# How a Three-Helix Minibinder Meets a PRC-Barrel Domain

## The starting complex

The target is a PRC-barrel domain containing protein from a Chloroflexota bacterium, possibly one domain of it. The binder is a minibinder of 88 residues. No laboratory measurements enter this account: the structures and the binding effects are all computational predictions.

Target sequence: MDRAPPGAEAGKQEEARMTTTMPARDLDRLSRSGLTAADLDNLDDDLRGHTAYDRVGEEIGTVEDVLVDTLLLRAPFVVVSWGGLLGLGKQQRLIPMEAVDRVTPDGVYLNTDKEIVTNAPPYQESLSGAEAELHYREVYNAFGVTPPAPVNQPTV

Starting binder sequence: EEEEEEEEEEESEERRLRAEYKIVIRVLRKKLRQPFSEEELENLRIFLRRYRRLLRLARDDKLAKLIRKLFEILRIILERQEERQRRR

In silico complex, binder last:
Amino acid sequence: MDRAPPGAEAGKQEEARMTTTMPARDLDRLSRSGLTAADLDNLDDDLRGHTAYDRVGEEIGTVEDVLVDTLLLRAPFVVVSWGGLLGLGKQQRLIPMEAVDRVTPDGVYLNTDKEIVTNAPPYQESLSGAEAELHYREVYNAFGVTPPAPVNQPTV
Amino acid sequence: EEEEEEEEEEESEERRLRAEYKIVIRVLRKKLRQPFSEEELENLRIFLRRYRRLLRLARDDKLAKLIRKLFEILRIILERQEERQRRR
Repeated sequence: MDRAPPGAEAGKQEEARMTTTMPARDLDRLSRSGLTAADLDNLDDDLRGHTAYDRVGEEIGTVEDVLVDTLLLRAPFVVVSWGGLLGLGKQQRLIPMEAVDRVTPDGVYLNTDKEIVTNAPPYQESLSGAEAELHYREVYNAFGVTPPAPVNQPTV
Repeated sequence: EEEEEEEEEEESEERRLRAEYKIVIRVLRKKLRQPFSEEELENLRIFLRRYRRLLRLARDDKLAKLIRKLFEILRIILERQEERQRRR
């Protein structure tokens, strides 16, 4: 418990967090960006292709993509998928980055139970504008998390 | 015990921030050749003004290096986009 007004202690401690801002626009998919070798390139940090595990180590699925907000300089959601054959019947969920606990060579570990993920709203990739914003709010609500205040906005 | 819990949460936030910034850097490098909106450019300028504050929040050297790299990329983006606007 810090003297700064960070977020909730269970998923908290964004010290710059004074207000919560939902993405107001379409997010970029990392899969469309193409990976460029950079000085900071570390395969363990890409997230995509990693197995996603819940709080107790139960396998959920595979990280298929990451959504990026270049306006707020954030990667607010991870796309996890499971099931399906050749993409038919595949289940997809948006996982708030706040629900990611750690990334290791073995996988991406969440701080929530698998049931929260599987019961979350299915990812609706085709939405845009206000409908996408509502979808993101539903996802945040399903995980019980609040996104941190953007670091590029004044807190006072 | 309470201090240990708080320390673990701070470490988790820093791990999340490092992973997130590496991803953002990769996307921004790819977008260097694409136009940015005026709203995006204004937000990048605000981010640059908060550079020293962001560095003070970084508790390990890896996060600080990422923040410095991010600032270099943002500065390049602003210079390129402002030059593009002058030519249009």

In the modelled complex, the binder's helix 1 does most of the work. Near its start, Ser12 and Arg15 bond to the target's Asp101. Midway, Glu20 forms a salt bridge with Arg74, Lys22 pairs with Asp45, and Ile23 packs against Leu30, Leu47 and Val66. Further along, Arg26 pairs with Asp41 and Lys30 rests on Gly34.

Helix 2 covers the target loop at Leu71 and Leu73 and reaches the target's tail, where Phe47 meets Val151 and Asn152. Helix 3 adds only Leu74, which packs on the target's Leu73. The site is therefore a mixture: greasy loop residues, a run of aspartates, and one prominent arginine.

This design is the first reference. Each round changes a few binder residues and is compared with the reference of that moment.

## The long face of helix 1

Round 1 combines R26Y on helix 1, N43M on helix 2 and L74I on helix 3; predicted binding is reduced, and the reference stays. In the reference, Arg26 pairs with the target's Asp41, Asn43 packs on Leu71 and Leu74 on Leu73. The model offers no trustworthy placement for the variant, so the contacts cannot say which change is costly.

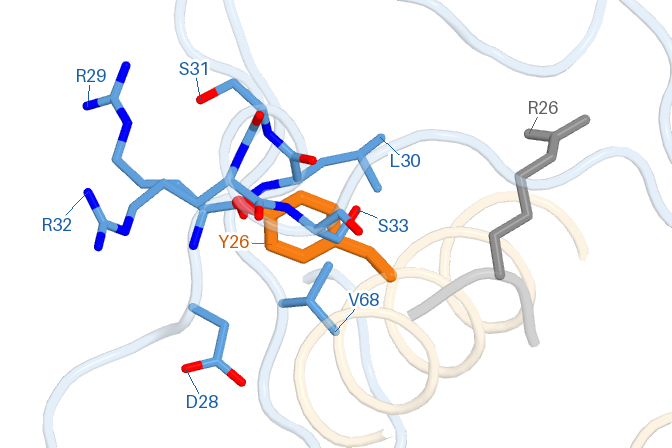
Close-up of R26Y laid onto the earlier design's pose, with the old side chain in gray, the new one in orange and target residues including Leu30, Ser33 and Val68 in blue. These views use one predicted model apiece and draw its polar contacts as dashes; the discussion ignores those that don't recur across predictions.

Round 2 makes three changes on helix 1, E6R, R16F and E20D, and the variant scores below the reference, which is kept. Glu6 touches nothing steadily, Arg16 packs on the target's Met97, and Glu20 holds Arg74 and the backbone of Ala75. Aspartate keeps the negative charge of glutamate but is shorter, so it may reach Arg74 less well. That is only an inference, since this variant also lacks a reliable modelled position.

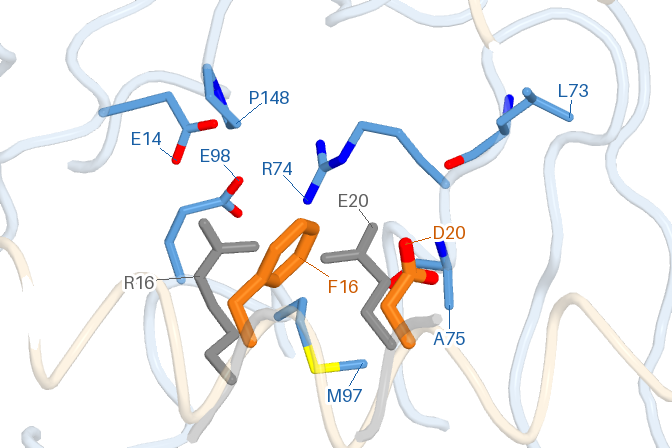
Close-up of E20D and R16F laid onto the earlier design's pose, near the target's Arg74, Ala75, Met97 and Glu98.

## Helix 2 over the Leu71 to Leu73 loop

Round 3 brings A19I on helix 1, F36K in the loop between helices 1 and 2, and F47K on helix 2. Predicted binding is improved by a large margin, and this variant becomes the reference. Ala19 had no steady contact, whereas Ile19 packs on the target's Met97 and Val103. Lys47 keeps Phe47's contact with Leu73 but gives up Val151 and Asn152, and position 36 touches nothing before or after. The pose shifts, Lys30 gains a salt bridge with Asp39, and Ser12 loses its bond to Asp101. The larger greasy side chain at 19 suits its greasy neighbours and probably helps, though the three changes are not separated.

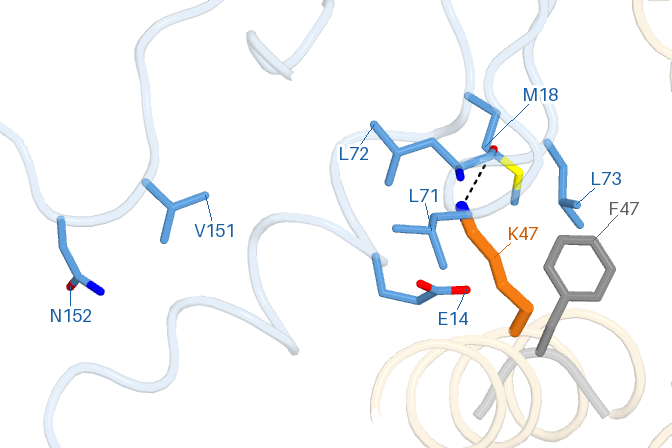
Close-up of F47K beside the target's Leu71, Leu73, Val151 and Asn152.

Round 4 tries V27L and K30L on helix 1 with K47S on helix 2, and it is predicted to weaken binding; the reference is unchanged. Leu27 trades Leu35 for the target's Val68 and Thr70. Leu30 still packs on Gly34 and Leu35 and adds Ser33, but it loses the salt bridge with Asp39. Ser47 makes only faint contact with Leu71 and Leu73. A likely cost is the lost charge pair, because leucine cannot answer an aspartate.

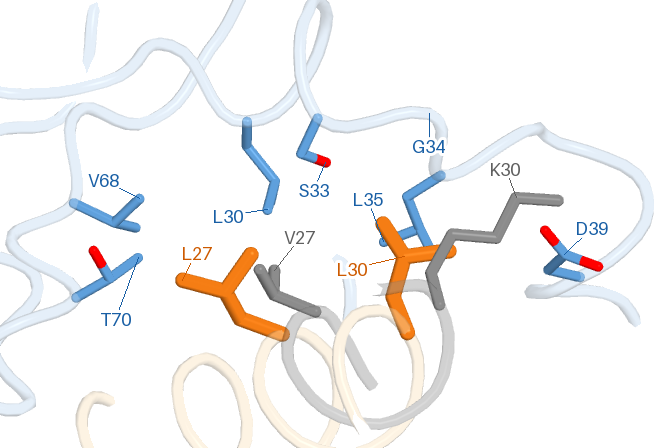
Close-up of K30L and V27L near the target's Gly34, Leu35, Asp39, Val68 and Thr70.

Round 5 reverses two charges on helix 2 with E40R and E42R, and predicted affinity is much lower, so the reference remains. On paper Arg40 does well: it keeps Glu40's packing on the target's Leu71 and adds hydrogen bonds to Thr70, including its backbone. Residue 42 has no steady target contact in either form. The contacts do not explain the drop.

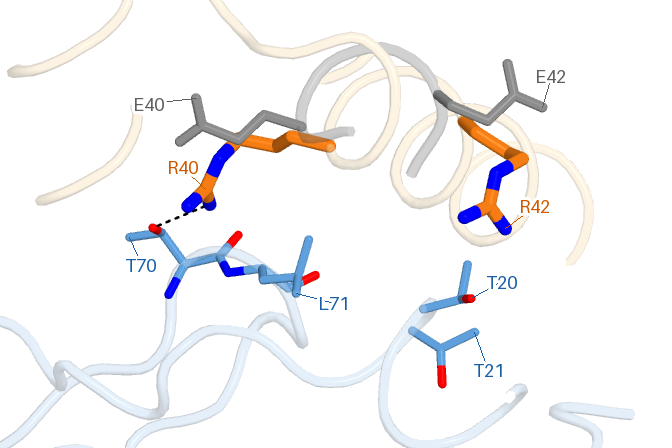
Close-up of E40R and E42R around the target's Thr70 and Leu71.

Round 6 places methionine at two positions, V24M on helix 1 and L44M on helix 2. The variant scores above the reference and replaces it. Val24 packs on the target's Leu73 and Arg74; Met24 keeps both and adds Val68. Leu44's slight touch on Thr70 disappears, while the shifted pose restores the bond from Ser12 to Asp101. The longer, flexible methionine at 24 plausibly covers more of the greasy surface.

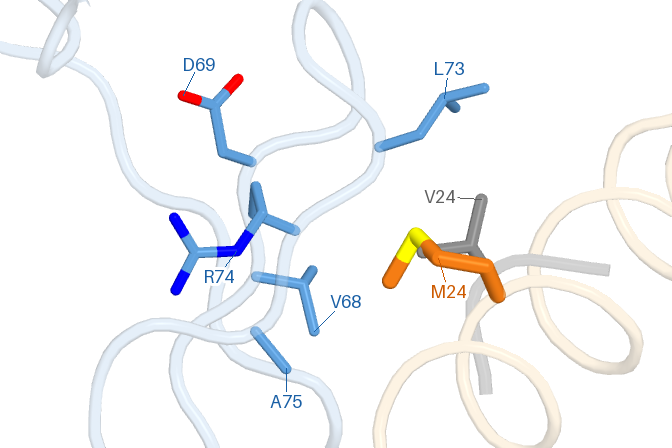
Close-up of V24M against the target's Val68, Leu73 and Arg74.

## Charged contacts along helix 1

Round 7 returns to R26Y, now with K31M, also on helix 1, and predicted binding is reduced; the reference holds. Arg26 had paired with the target's Asp41 and Asp45, while Tyr26 packs on Leu35, Asp39 and Leu43. Residue 31 moves from Ser33 to Thr70. As the pose shifts, Lys22 exchanges its salt bridge with Asp45 for one with Asp46, and Ile23 loses Leu30. This mixed trade does not settle which change is responsible.

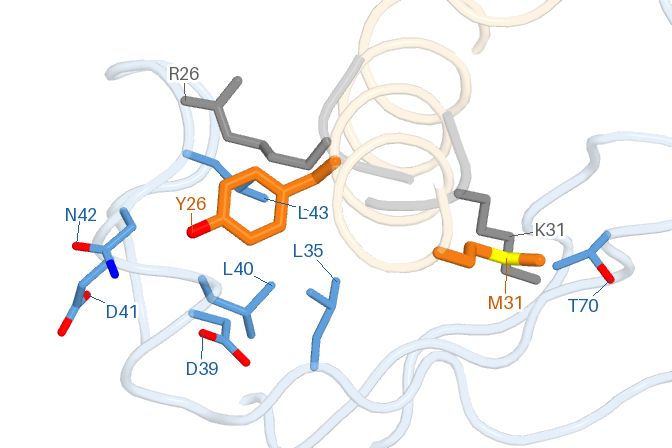
Close-up of R26Y and K31M near the target's Leu35, Asp39, Asp41, Leu43 and Thr70.

Round 8 joins E20P and K30E on helix 1 to E42A on helix 2, and the computed result is far below the reference, which stays. Pro20 loses every steady contact, including the salt bridge with the target's Arg74. Glu30 gives up the pair with Asp39 and only grazes Ser33 and Leu35. Arg15 also loses Asp101 as the pose moves, and residue 42 again touches nothing. Losing several opposite-charge pairs at once is a reasonable explanation.

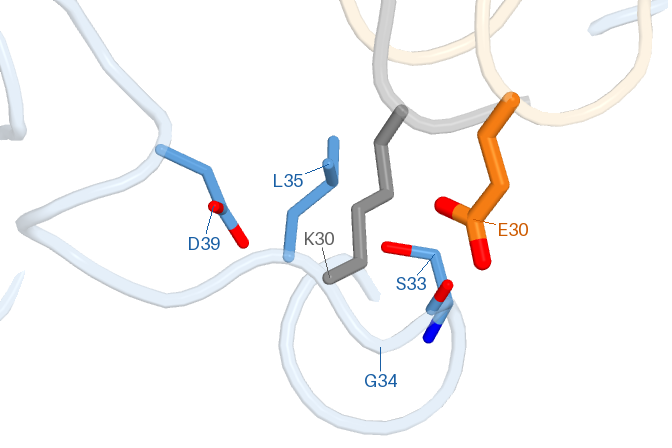
Close-up of K30E near the target's Ser33, Gly34, Leu35 and Asp39.

Round 9 alters R29H on helix 1 with E40D and R50M on helix 2, and predicted affinity falls sharply; the reference is retained. Arg29's salt bridge with the target's Asp41 vanishes, and His29 finds no steady partner. Asp40 keeps only a light touch on Leu71. Met50 gains packing on Glu14, Glu15 and Met18, yet the whole still scores poorly. The missing charge pair at 29 may matter most, but the changes came together.

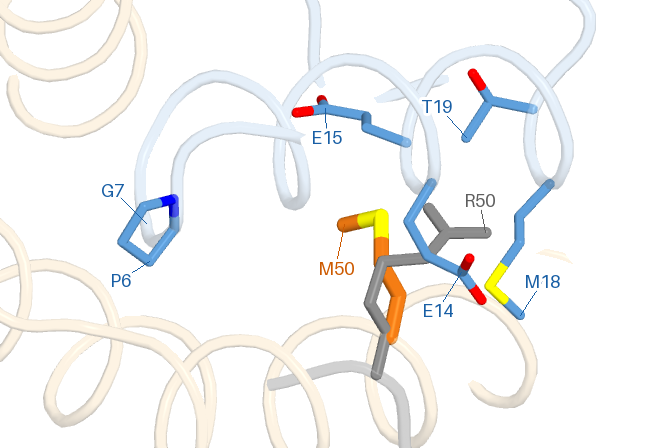
Close-up of R50M beside the target's Glu14, Glu15 and Met18.

Round 10 tests R26K on helix 1 with N43M and R50E on helix 2, and predicted binding is essentially unchanged, so the reference is kept. Lys26 retains the target's Leu35 but drops Leu40 and both aspartates. Met43 packs more fully, on Leu71 and Leu72, while Glu50 loses a faint touch on Glu14. Greasy packing at 43 perhaps offsets what is lost at 26.

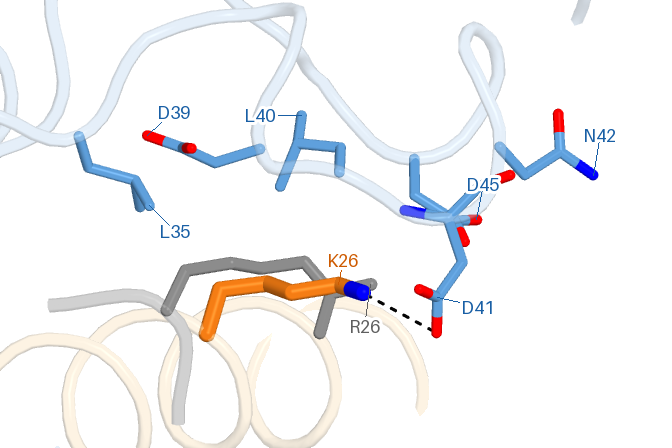
Close-up of R26K near the target's Leu35, Leu40, Asp41 and Asp45.

## From Asp101 to Arg74

Round 11 makes three changes along helix 1, S12T, K22Q and L28F, and predicted binding is much reduced; the reference stands. Ser12 bonds to the target's Asp101, Lys22 pairs with Asp45, and Leu28 packs on Leu73. No dependable pose emerges for the variant. Glutamine is neutral and cannot form lysine's salt bridge with Asp45, which may contribute.

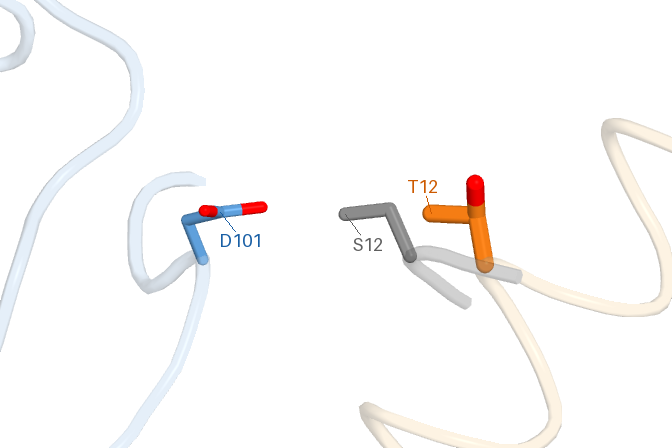
Close-up of S12T laid onto the earlier design's pose, beside the target's Asp101.

Round 12 pairs E6D and E20L on helix 1 with I46T on helix 2, and it is predicted to weaken binding greatly, leaving the reference in place. Residues 6 and 46 make no steady contact before or after. Leu20 loses the salt bridge with the target's Arg74 and only skims Ala75 and Met97. In the shifted pose, Ser12 and Arg15 also let go of Asp101. An uncharged leucine cannot satisfy Arg74, a probable part of the loss.

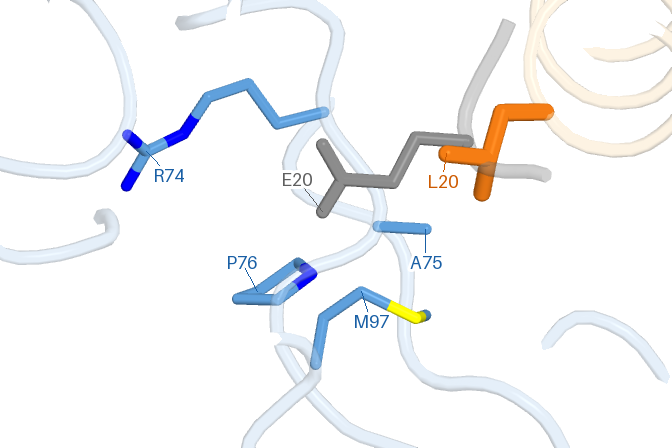
Close-up of E20L near the target's Arg74, Ala75 and Met97.

## Position 26 and its surroundings

Round 13 combines R26Y on helix 1, E40R on helix 2 and A58T in a loop; predicted binding is improved, and the variant becomes the reference. Tyr26 packs on the target's Leu35, Asp39, Leu40, Asp41 and Asp45, with hydrogen bonds to Asp45 and the backbone of Asp41. In round 7 it had neither bond. Arg40 again bonds to Thr70, as in round 5, and residue 58 touches nothing. Tyrosine's mix of aromatic ring and polar hydroxyl suits this mixed pocket, a likely but unisolated benefit.

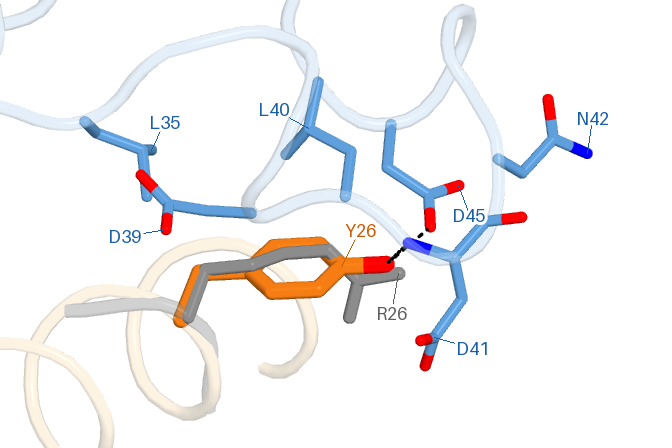
Close-up of R26Y among the target's Leu35, Asp39, Leu40, Asp41 and Asp45.

Round 14 trims two helix 1 side chains, Y26L and L28V, and the variant scores far below the reference, which is unchanged. Leu26 still packs on the target's Leu35 and Leu40 but loses all three aspartates and both hydrogen bonds. Val28 barely meets Leu73, where Leu28 had packed. Leucine has no polar group to offer the aspartates, which probably accounts for some of the fall.

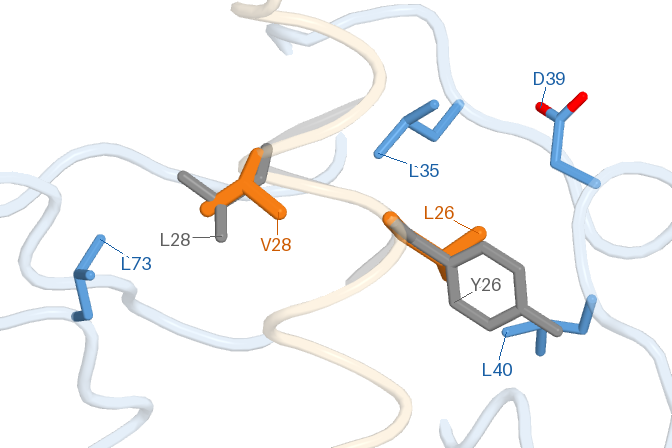
Close-up of Y26L and L28V, with the old binder laid onto the new pose, near the target's Leu35, Asp39, Leu40 and Leu73.

Round 15 changes K31M on helix 1, P35E in the following loop and R52E on helix 2, and predicted affinity is far lower; the reference remains. None of the three original residues has a steady target contact, and the variant's placement is not reliable. The interface offers no explanation.

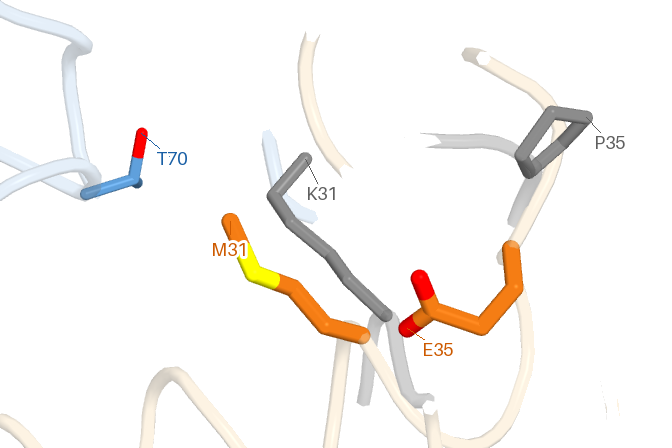
Close-up of K31M and P35E, with the target's Thr70 drawn.

## The best design and what this target wants

The best design is the round 13 variant, predicted to bind far better than the starting design. It carries A19I, V24M, R26Y, F36K, E40R, L44M, F47K and A58T.

Best binder sequence: EEEEEEEEEEESEERRLRIEYKIMIYVLRKKLRQPKSEERLENMRIKLRRYRRLLRLTRDDKLAKLIRKLFEILRIILERQEERQRRR

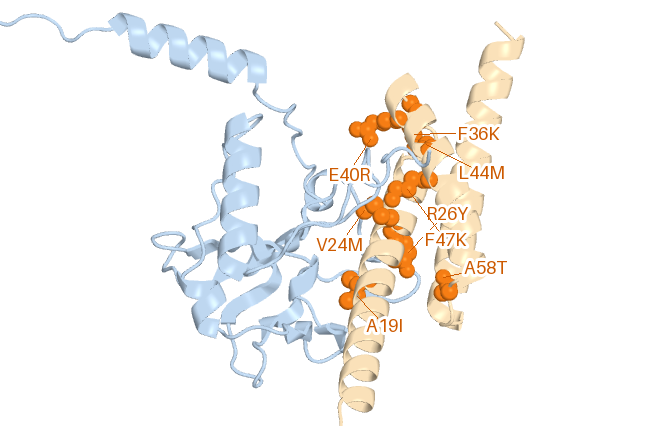
The whole complex, with the target in pale blue, the binder in pale orange and the side chains that differ from the start as orange spheres.

The predictions favor a helix 1 that matches charge with charge and grease with grease. Glutamate at 20 answers the target's Arg74; aspartate, proline and leucine there all appeared in weaker variants, though never alone. Positive side chains suit 15, 22, 29 and 30, facing Asp101, Asp45, Asp41 and Asp39. At 30, both leucine and glutamate came with losses.

Between these charges, greasy side chains fit best: isoleucine at 19 against Leu47, Met97 and Val103, methionine at 24 over Val68 and Leu73, and leucine at 28 on Leu73. Phenylalanine and valine at 28 both featured in much weaker variants.

Position 26 wants a side chain that can both pack and bond to the aspartates. Tyrosine does so in the best design, but it also appeared in two weaker variants, so its value seems to depend on its companions and the pose. On helix 2, arginine at 40 can reach Thr70, with the same caution, and lysine at 47 keeps contact with Leu73.

What to avoid, on these predictions, is removing a charge that faces an opposite one, or shrinking the greasy contacts on Leu73. Positions 31 and 42 also deserve care: changes there accompanied losses each time, for reasons the contacts do not reveal.